# Side-chain replacements in a nanobody against an ABM domain protein

The target is an ABM domain-containing protein from Actinomycetes.

Target sequence: MLSKVFPIKLKDGMQARAEEIVREFAPIGPGAEEGTLSFRVYRDPAKPDYLLFVEHFADQAAYDAHTGSPAYQELIAGQFAGTILEVVEIDHELLVAI

Starting nanobody, numbered sequentially along the chain: QVQLVESGGGLVQAGDSLRLSCAASGRSFSDYSMGWFRQALGKEREFVAVILAFLGFPYYTDSVKGRFTISRDNAKNTVYLQMNSLKPEDTAVYYCARYDRRGKYITFDDDPGHYWGQGTQVTVSS

Backbone model:
């Protein structure tokens, strides 16, 4: 199982647009992908410029299929990327699940 | 220690294309965002492009959008800059950089940190 966790800081004024893109992307990208085990996006009510992505994939091939998908390229790479000011890209290992 | 070696620079005419390569030594290349910066004579070094390690998409400075494409080949530990429709104002030394991990966030046009190549000259004549 491969875990991806992305804390994202958005450009000023981009929260609503970023959320709109994510709501469009979720069902047609990860929601339609066999190898995507879970896809959750959180906002912090106290931070108008913050999103947290928590994603789990069966393996590396599943992740590559996710990022290589037409939905990802059109919506995430093509649109959502323009809303990002800063992102953290650090590997996360699952410590425990129940 | 990481070493970065750029190649593919040269003298071309306006409107030509050029492809820069940056070979990286060391382990875990795929874990790091990679960028290109350039420095024209008498000017400060400026951001050109970055490609993100995990999210996989690029960012560009405005003056090169639509003309330049950054890409990477993780199997070869190499990042590329395809430069199309070159202009005299693209004349500069082009540097490859590996972005340091900076705790919580990475800003794309910020200082990438410690690891730079030696540069490759690109000269575009009119």
């Amino acid at each position: 199982m491969l875990s991806k966790v992305f804390p994202i800081k958005l450009k000023d004024g981009m929260q609503a647009r970023a959320e709109e893109i994510v709501r469009e992307f979720a069902p047609i990208g990860p929601g339609a992908e066999e190898g995507t085990l879970s896809f959750r996006v959180y906002r912090d009510p106290a931070k108008p410029d913050y999103l947290l992505f928590v994603e789990h994939f069966a393996d590396q091939a599943a992740y590559d299929a996710h990022t290589g998908s037409p939905a990802y390229q059109e919506l995430i790479a093509g649109q959502f990327a323009g809303t990002i000011l800063e992102v953290v890209e650090i590997d996360h290992e699952l410590l425990v699940a129940i | 220690q990481v070493q970065l070696v750029e190649s593919g620079g040269g003298l071309v005419q306006a409107g030509d294309s050029l492809r820069l390569s940056c070979a990286a030594s060391g382990r875990s290349f795929s874990d790091y965002s990679m960028g290109w910066f350039r420095q024209a004579l008498g000017k400060e070094r400026e951001f050109v492009a970055v490609i993100l390690a995990f999210l996989g998409f690029p960012y560009y400075t405005d003056s090169v959008k639509g003309r330049f494409t950054i890409s990477r080949d993780n199997a070869k530990n190499t990042v590329y800059l395809q430069m199309n429709s070159l202009k005299p104002e693209d004349t500069a030394v082009y540097y490859c950089a590996r972005y340091d991990r900076r705790g919580k966030y990475i800003t794309f046009d910020d200082d990438p940190g410690h690891y730079w190549g030696q540069g490759t000259q690109v000269t575009v004549s009119s």

All structures and effects on binding here are computed, reflecting a prediction model's assessment of each interface rather than any measurement.

## Round 1: G56N

G56N adds a side chain in the binder's CDR2, where the glycine has no consistent contact with the target. Predicted affinity decreases sharply from that of the starting design, which remains the reference. The variant cannot be placed reliably on the target. Lost contacts offer no explanation, but the loop may need glycine's small size or backbone freedom.

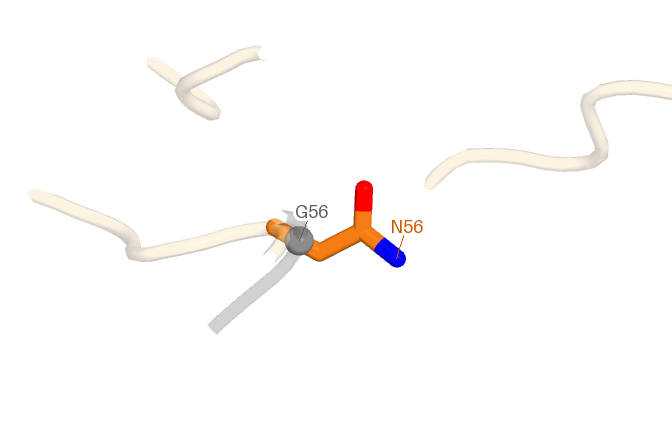
G56N, with no target residue near enough to draw; close-ups show old side chains in gray, new ones in orange and target residues in blue. In every panel, a dashed line is a polar contact in that particular model; the text counts only contacts that most of the models share.

## Round 2: L55A

L55A shortens a CDR2 leucine that rests against target F6 and V87 and hydrogen-bonds through its backbone to target Y72 and E89. The variant is a much poorer predicted binder and is dropped. No dependable binding position emerges. Alanine can make the same backbone bonds, so the missing hydrophobic bulk is the likelier cause.

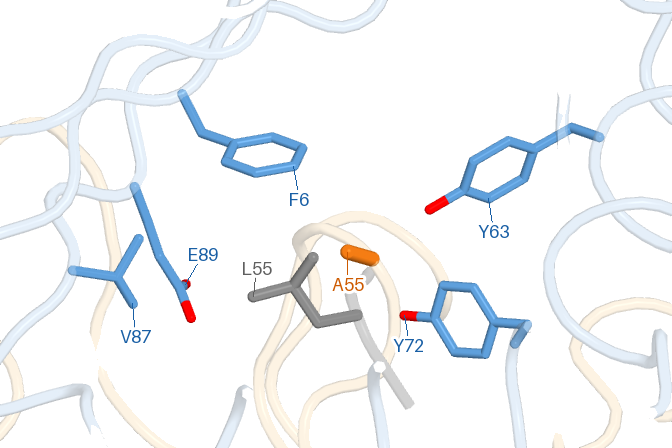
L55A beside target F6, Y63, Y72, V87 and E89.

## Round 3: P58I+I106F+T107R

The binder's P58, in CDR2, has no regular target contact. In CDR3, I106 only grazes target L85 and E86, and T107 brushes L85. With P58I+I106F+T107R, computed binding goes up greatly, and this design becomes the reference.

The binder shifts position. I58 still makes no lasting contact, but F106 forms a backbone-to-backbone hydrogen bond with target V87. R107 lies against target L85 and E86 and forms a salt bridge with E86, despite the nearby positive charge of target K9.

Unchanged binder residues move too. K104 gains a backbone bond to target E89 while approaching the like-charged K4, and F54 trades target F6 for V87. A53 loses its backbone bond to target E89, and D31 escapes the like charge of target D91. CDR3 appears to pair with an acidic target strand, adding complementary charge, though no single replacement can be credited.

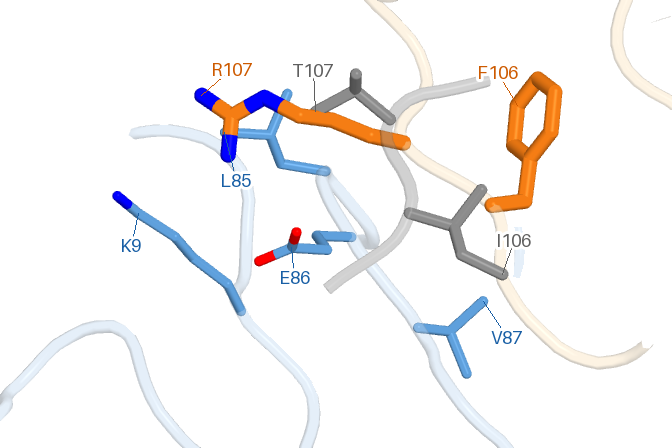
T107R and I106F with target K9, L85, E86 and V87.

## Round 4: L55V+K104Y+R107H

These replacements alter the binder's L55, which contacts target F6, V87 and Y72, and two basic residues: K104, salt-bridged to target E89 and D91, and R107, salt-bridged to target E86. The result is a large predicted loss, with no trustworthy placement, so the reference stands. Reduced positive charge and a shorter hydrophobic side chain could both contribute.

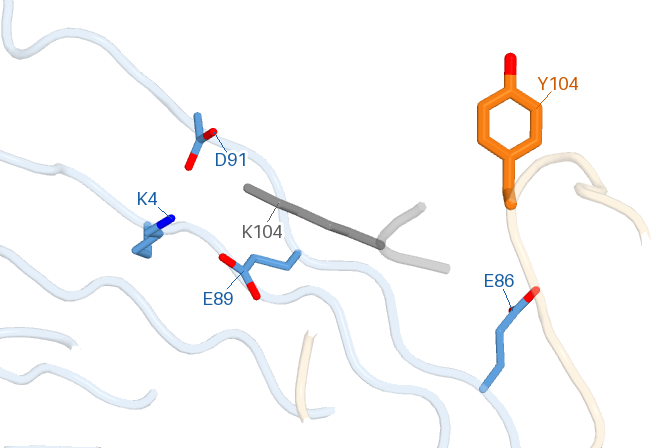
K104Y near target K4, E86, E89 and D91.

## Round 5: Y105I

The binder's Y105, in CDR3, hydrogen-bonds to target E86 and lies against E86 and V88. With Y105I the modelled interface deteriorates markedly, and the replacement is discarded.

Isoleucine touches both residues but lacks the hydrogen bond. Binder K104 also loses its backbone bond to target E89, which binder S33 and L52 now contact. Tyrosine's ring and hydroxyl probably help hold CDR3 in line with the strand.

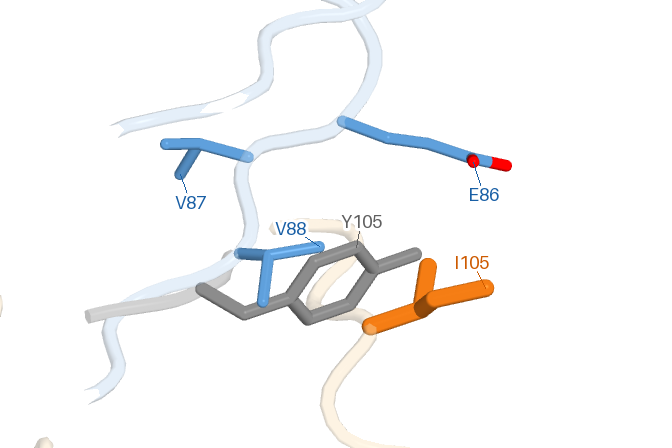
Y105I against target E86, V87 and V88.

## Round 6: L55G+G56R+R107E

Here the binder's L55 gives up the side chain touching target F6 and V87, G56, which just reaches target A77, becomes bulky, and R107 reverses its charge beside target E86. Computed binding goes down steeply, leaving the reference unchanged. The complex is too uncertain to read. Repulsion from E86 and a disrupted CDR2 are both plausible causes.

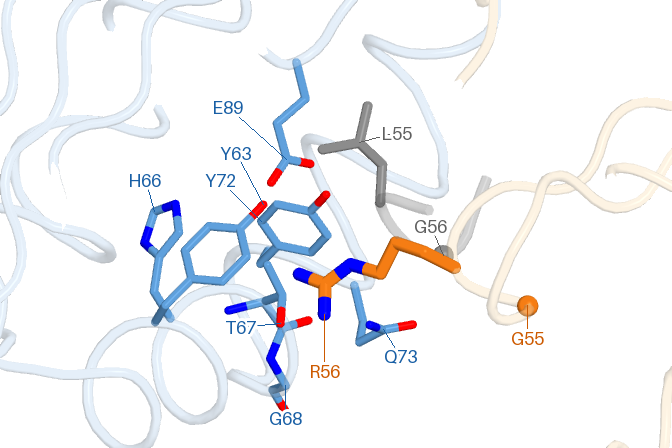
G56R and L55G near target Y63, H66, T67, Y72 and E89.

## Round 7: F54Y+R107K+F108W

Each replacement stays within a chemical family. The binder's F54 contacts target V87 and E89, R107 bridges to target E86, and F108 touches target K11 and L85, with a backbone bond to L85. Predicted affinity decreases substantially, and none is kept.

In a shifted complex, Y54 meets target F6 and D91 and bonds through its backbone to Y63. K107 touches target E86 without a salt bridge, and W108 contacts target I84 and L85 without the backbone bond. Binder K104 also loses its bridge to target E89. Together, these changes seem to loosen the grip on the strand.

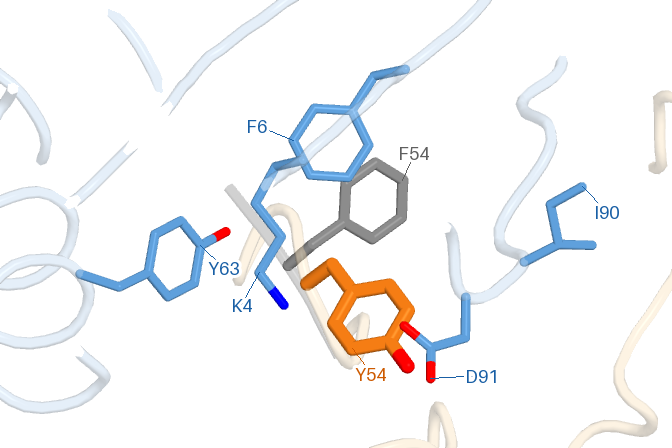
F54Y among target K4, F6, Y63, I90 and D91.

## Round 8: F106Y

F106Y adds a hydroxyl to the binder residue whose backbone pairs with target V87. This is a much poorer predicted binder, and F106 stays.

The binder moves, and Y106 hydrogen-bonds to target E89 instead. The backbone bond to V87 disappears, as does that between binder K104 and target E89. The hydroxyl may favor a competing arrangement, gaining a side-chain bond at the expense of strand pairing.

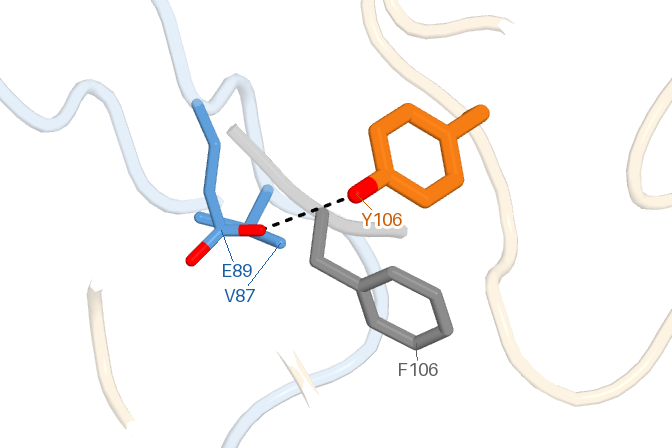
F106Y with target V87 and E89.

## Round 9: F108L

F108L puts a smaller hydrophobic residue in CDR3, where the phenylalanine touches target K11 and L85 and pairs with the backbone of L85. The modelled interface improves, making this variant the reference.

L108 keeps the backbone bond but no longer leans on K11 or L85. The contacts alone do not explain the gain; perhaps leucine fits more easily beside the paired backbones.

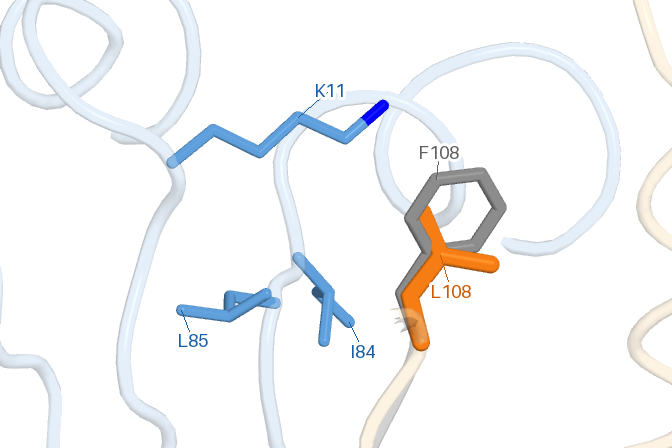
F108L beside target K11, I84 and L85.

## Round 10: F57V

The binder's F57, in CDR2, nestles against target I76, A77, A81 and I84, a largely helical hydrophobic patch. F57V brings a large predicted loss and is set aside. The model finds no convincing complex, probably because valine is too short to cover this surface.

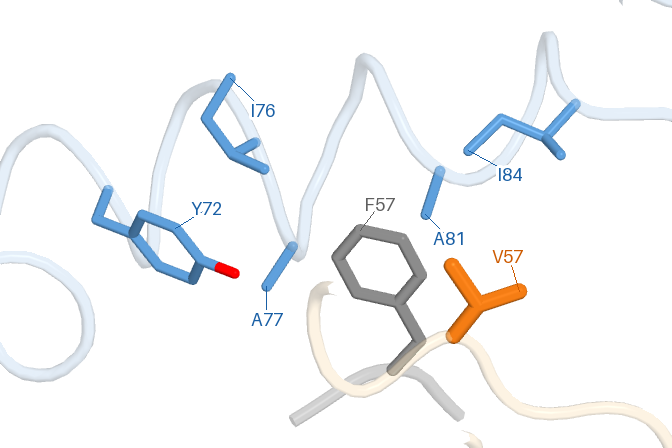
F57V facing target Y72, I76, A77, A81 and I84.

## Round 11: F54Y

F54Y now appears alone, adding a hydroxyl to the binder ring that contacts target V87 and E89. Computed binding goes down sharply, so phenylalanine is retained. The binder's placement is uncertain. The site may lack room for the hydroxyl, and this replacement could have contributed to the loss in round 7.

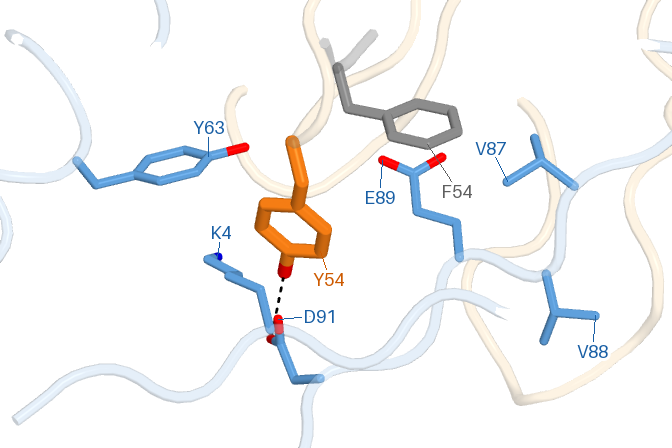
F54Y near target K4, Y63, V87, V88, E89 and D91.

## Round 12: F57Y+Y105K+F106W

Three binder aromatics change: F57 on the hydrophobic patch around target I76, Y105 at target E86 and V88, and F106, paired with target V87. Predicted affinity decreases greatly, and the reference holds. With no reliable structure, the causes cannot be separated, although earlier single replacements show that all three positions are sensitive.

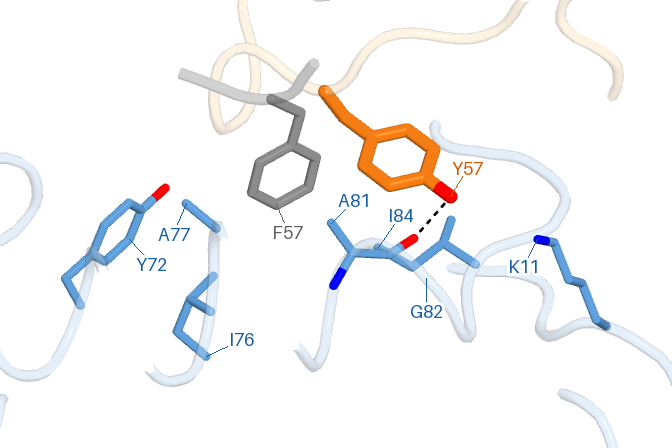
F57Y with target Y72, I76, A77, A81, G82 and I84.

## Round 13: F54W+Y59L+R107L

The binder's F54 touches target V87 and E89, and R107 bridges to target E86. Its Y59, in CDR2, rests on target A81 and hydrogen-bonds to that residue's backbone. The variant is a far poorer predicted binder, without a settled position, and is not adopted. The leucines can supply neither of those polar interactions, and tryptophan may crowd position 54.

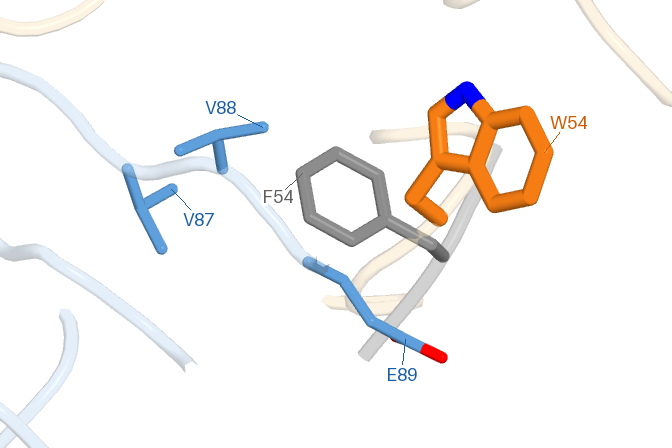
F54W beside target V87, V88 and E89.

## Round 14: Y105K+L108V+D109E

All three lie in the binder's CDR3, where Y105 engages target E86 and V88, L108 pairs with target L85, and D109 touches L85. The modelled interface deteriorates badly, and the reference is kept.

The binder shifts, leaving K105 only skimming target E86, V87 and V88, while V108 and E109 make no persistent contact. Binder K104 loses its backbone bond to target E89, and binder F54 returns to target F6. CDR3 seems to peel away, even with a new positive charge near the acidic strand.

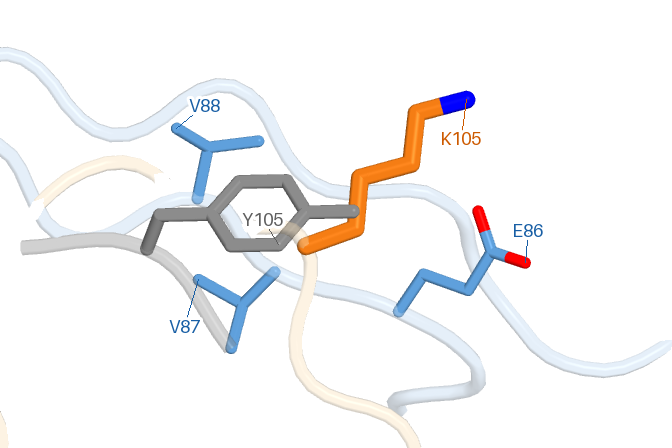
Y105K near target E86, V87 and V88.

## Round 15: G56R+Y59P+D109I

These replace the binder's G56, in faint contact with target A77, Y59, bonded to target A81, and D109, beside target L85. A large predicted loss follows, and the variant is abandoned. No credible binding arrangement appears. Losing glycine and introducing proline could distort CDR2, while the part played by I109 is unknown.

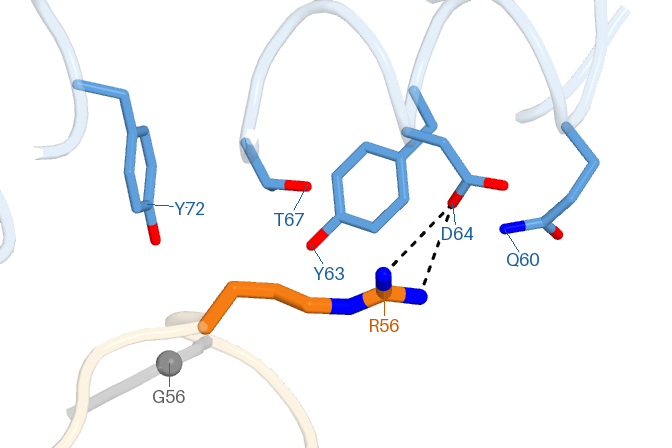
G56R near target Q60, Y63, D64, T67 and Y72.

## Round 16: F54Y+F57Y+Y59P

Within the binder's CDR2, hydroxyls are added to F54, at target V87 and E89, and to F57, on the hydrophobic patch, while proline replaces Y59 at target A81. Computed binding goes down heavily, and the reference persists. The model cannot position the variant with confidence. F54Y alone already had that effect, so little can be concluded about the other two.

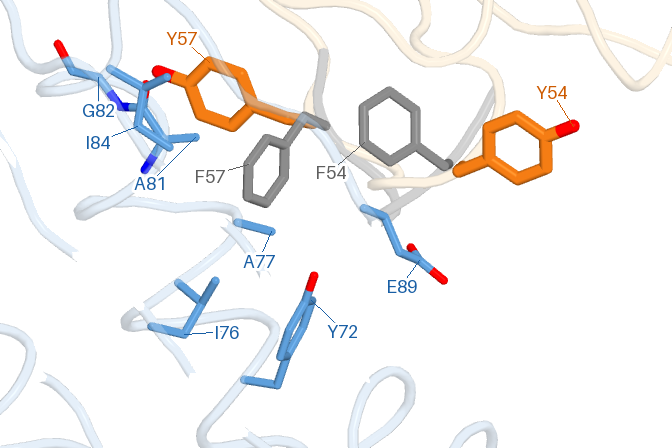
F57Y and F54Y with target Y72, I76, A77, A81, I84 and E89.

## Round 17: L55G+F57M+D110L

The binder's L55 contacts target F6 and V87, F57 covers the patch around target I76, and D110, in CDR3, has no stable contact. Predicted affinity decreases steeply, so nothing carries forward. The complex is poorly defined. As with L55A, stripping the leucine side chain may be enough, leaving the other replacements unresolved.

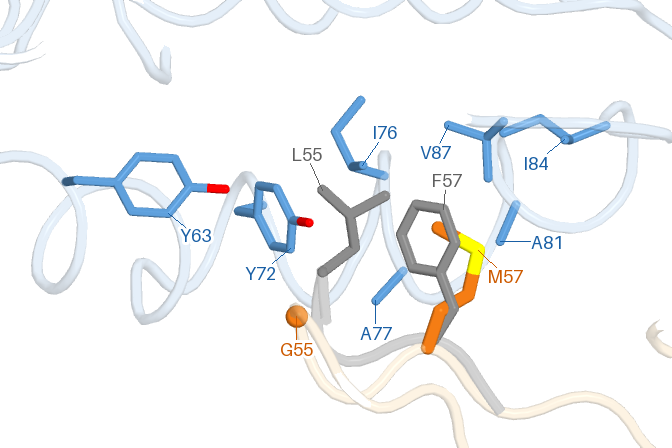
L55G and F57M among target Y63, Y72, I76, A77, A81, I84 and V87.

## Round 18: Y59Q+Y105F+L108Q

This set changes the binder's Y59, hydrogen-bonded to target A81, Y105, hydrogen-bonded to target E86, and L108, paired with target L85. It yields a much poorer predicted binder with no clear placement, and the reference stays. Losing both tyrosine hydroxyls is a plausible reason, though the glutamine at 108 may also matter.

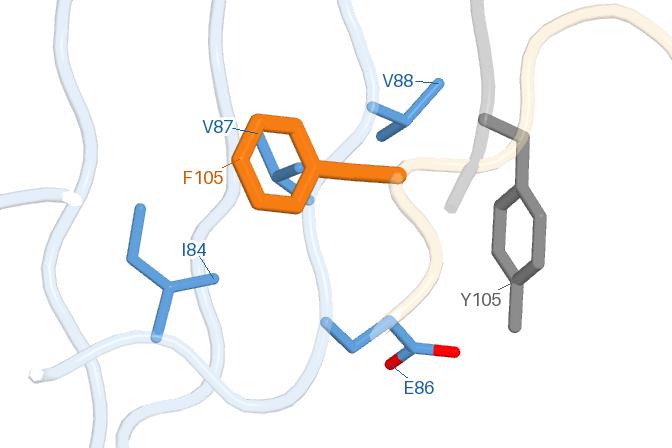
Y105F beside target I84, E86, V87 and V88.

## Round 19: Y59N

Y59N substitutes a short polar side chain for the binder tyrosine that rests on target A81 and bonds to its backbone. The outcome is a large predicted loss, and tyrosine remains. No reliable complex forms in the model. Asparagine can donate a hydrogen bond, but it probably lacks the necessary reach and ring surface.

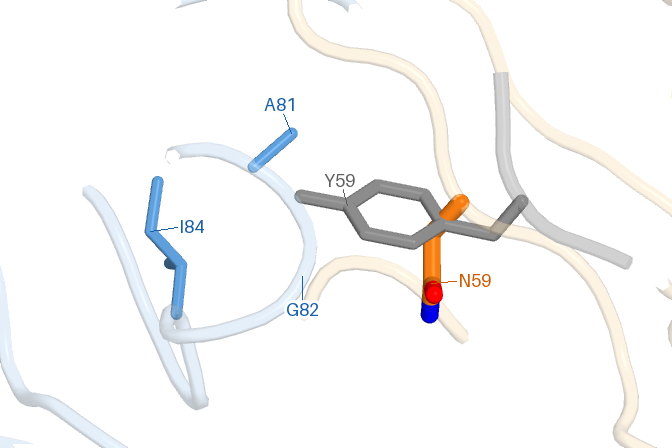
Y59N near target A81, G82 and I84.

## The resulting design and the target's preferences

The best design is the round 9 reference, carrying P58I+I106F+T107R+F108L. It is a far better predicted binder than the start, and its interface is modelled with confidence.

Final sequence: QVQLVESGGGLVQAGDSLRLSCAASGRSFSDYSMGWFRQALGKEREFVAVILAFLGFIYYTDSVKGRFTISRDNAKNTVYLQMNSLKPEDTAVYYCARYDRRGKYFRLDDDPGHYWGQGTQVTVSS

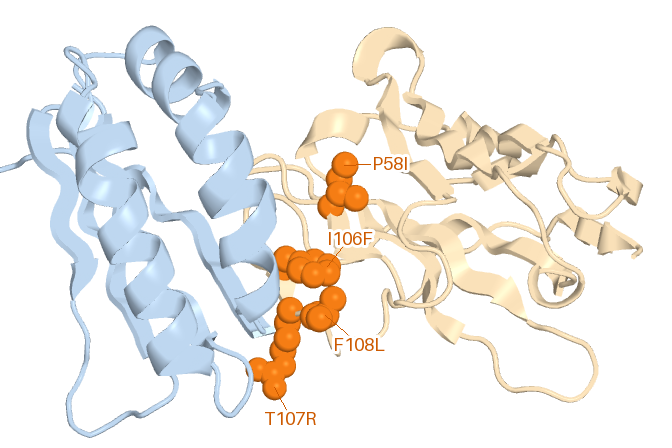
The final complex, with the target in pale blue, the binder in pale orange and side chains that differ from the start as orange spheres.

In the binder's CDR2, the predictions favor large side chains on largely nonpolar surfaces: F54 at target V87 and E89, L55 at target F6 and V87, and F57 over target I76, A77, A81 and I84. They also favor keeping the binder's G56, and Y59 with its hydrogen bond to target A81.

In CDR3, they favor backbone pairing of binder K104, F106 and L108 with target E89, V87 and L85, respectively. Leucine is preferred to phenylalanine at 108, and Y105 supplies a hydrogen bond to target E86. Positive K104 and R107 appear to suit target E89 and E86, although neither was changed alone.

The predictions argue against shrinking the binder's L55, F57 or Y59, replacing G56 or Y105, and adding a hydroxyl to F54 or F106. Above all, they disfavor changes that pull CDR3 out of line with the target strand, even when new contacts appear elsewhere.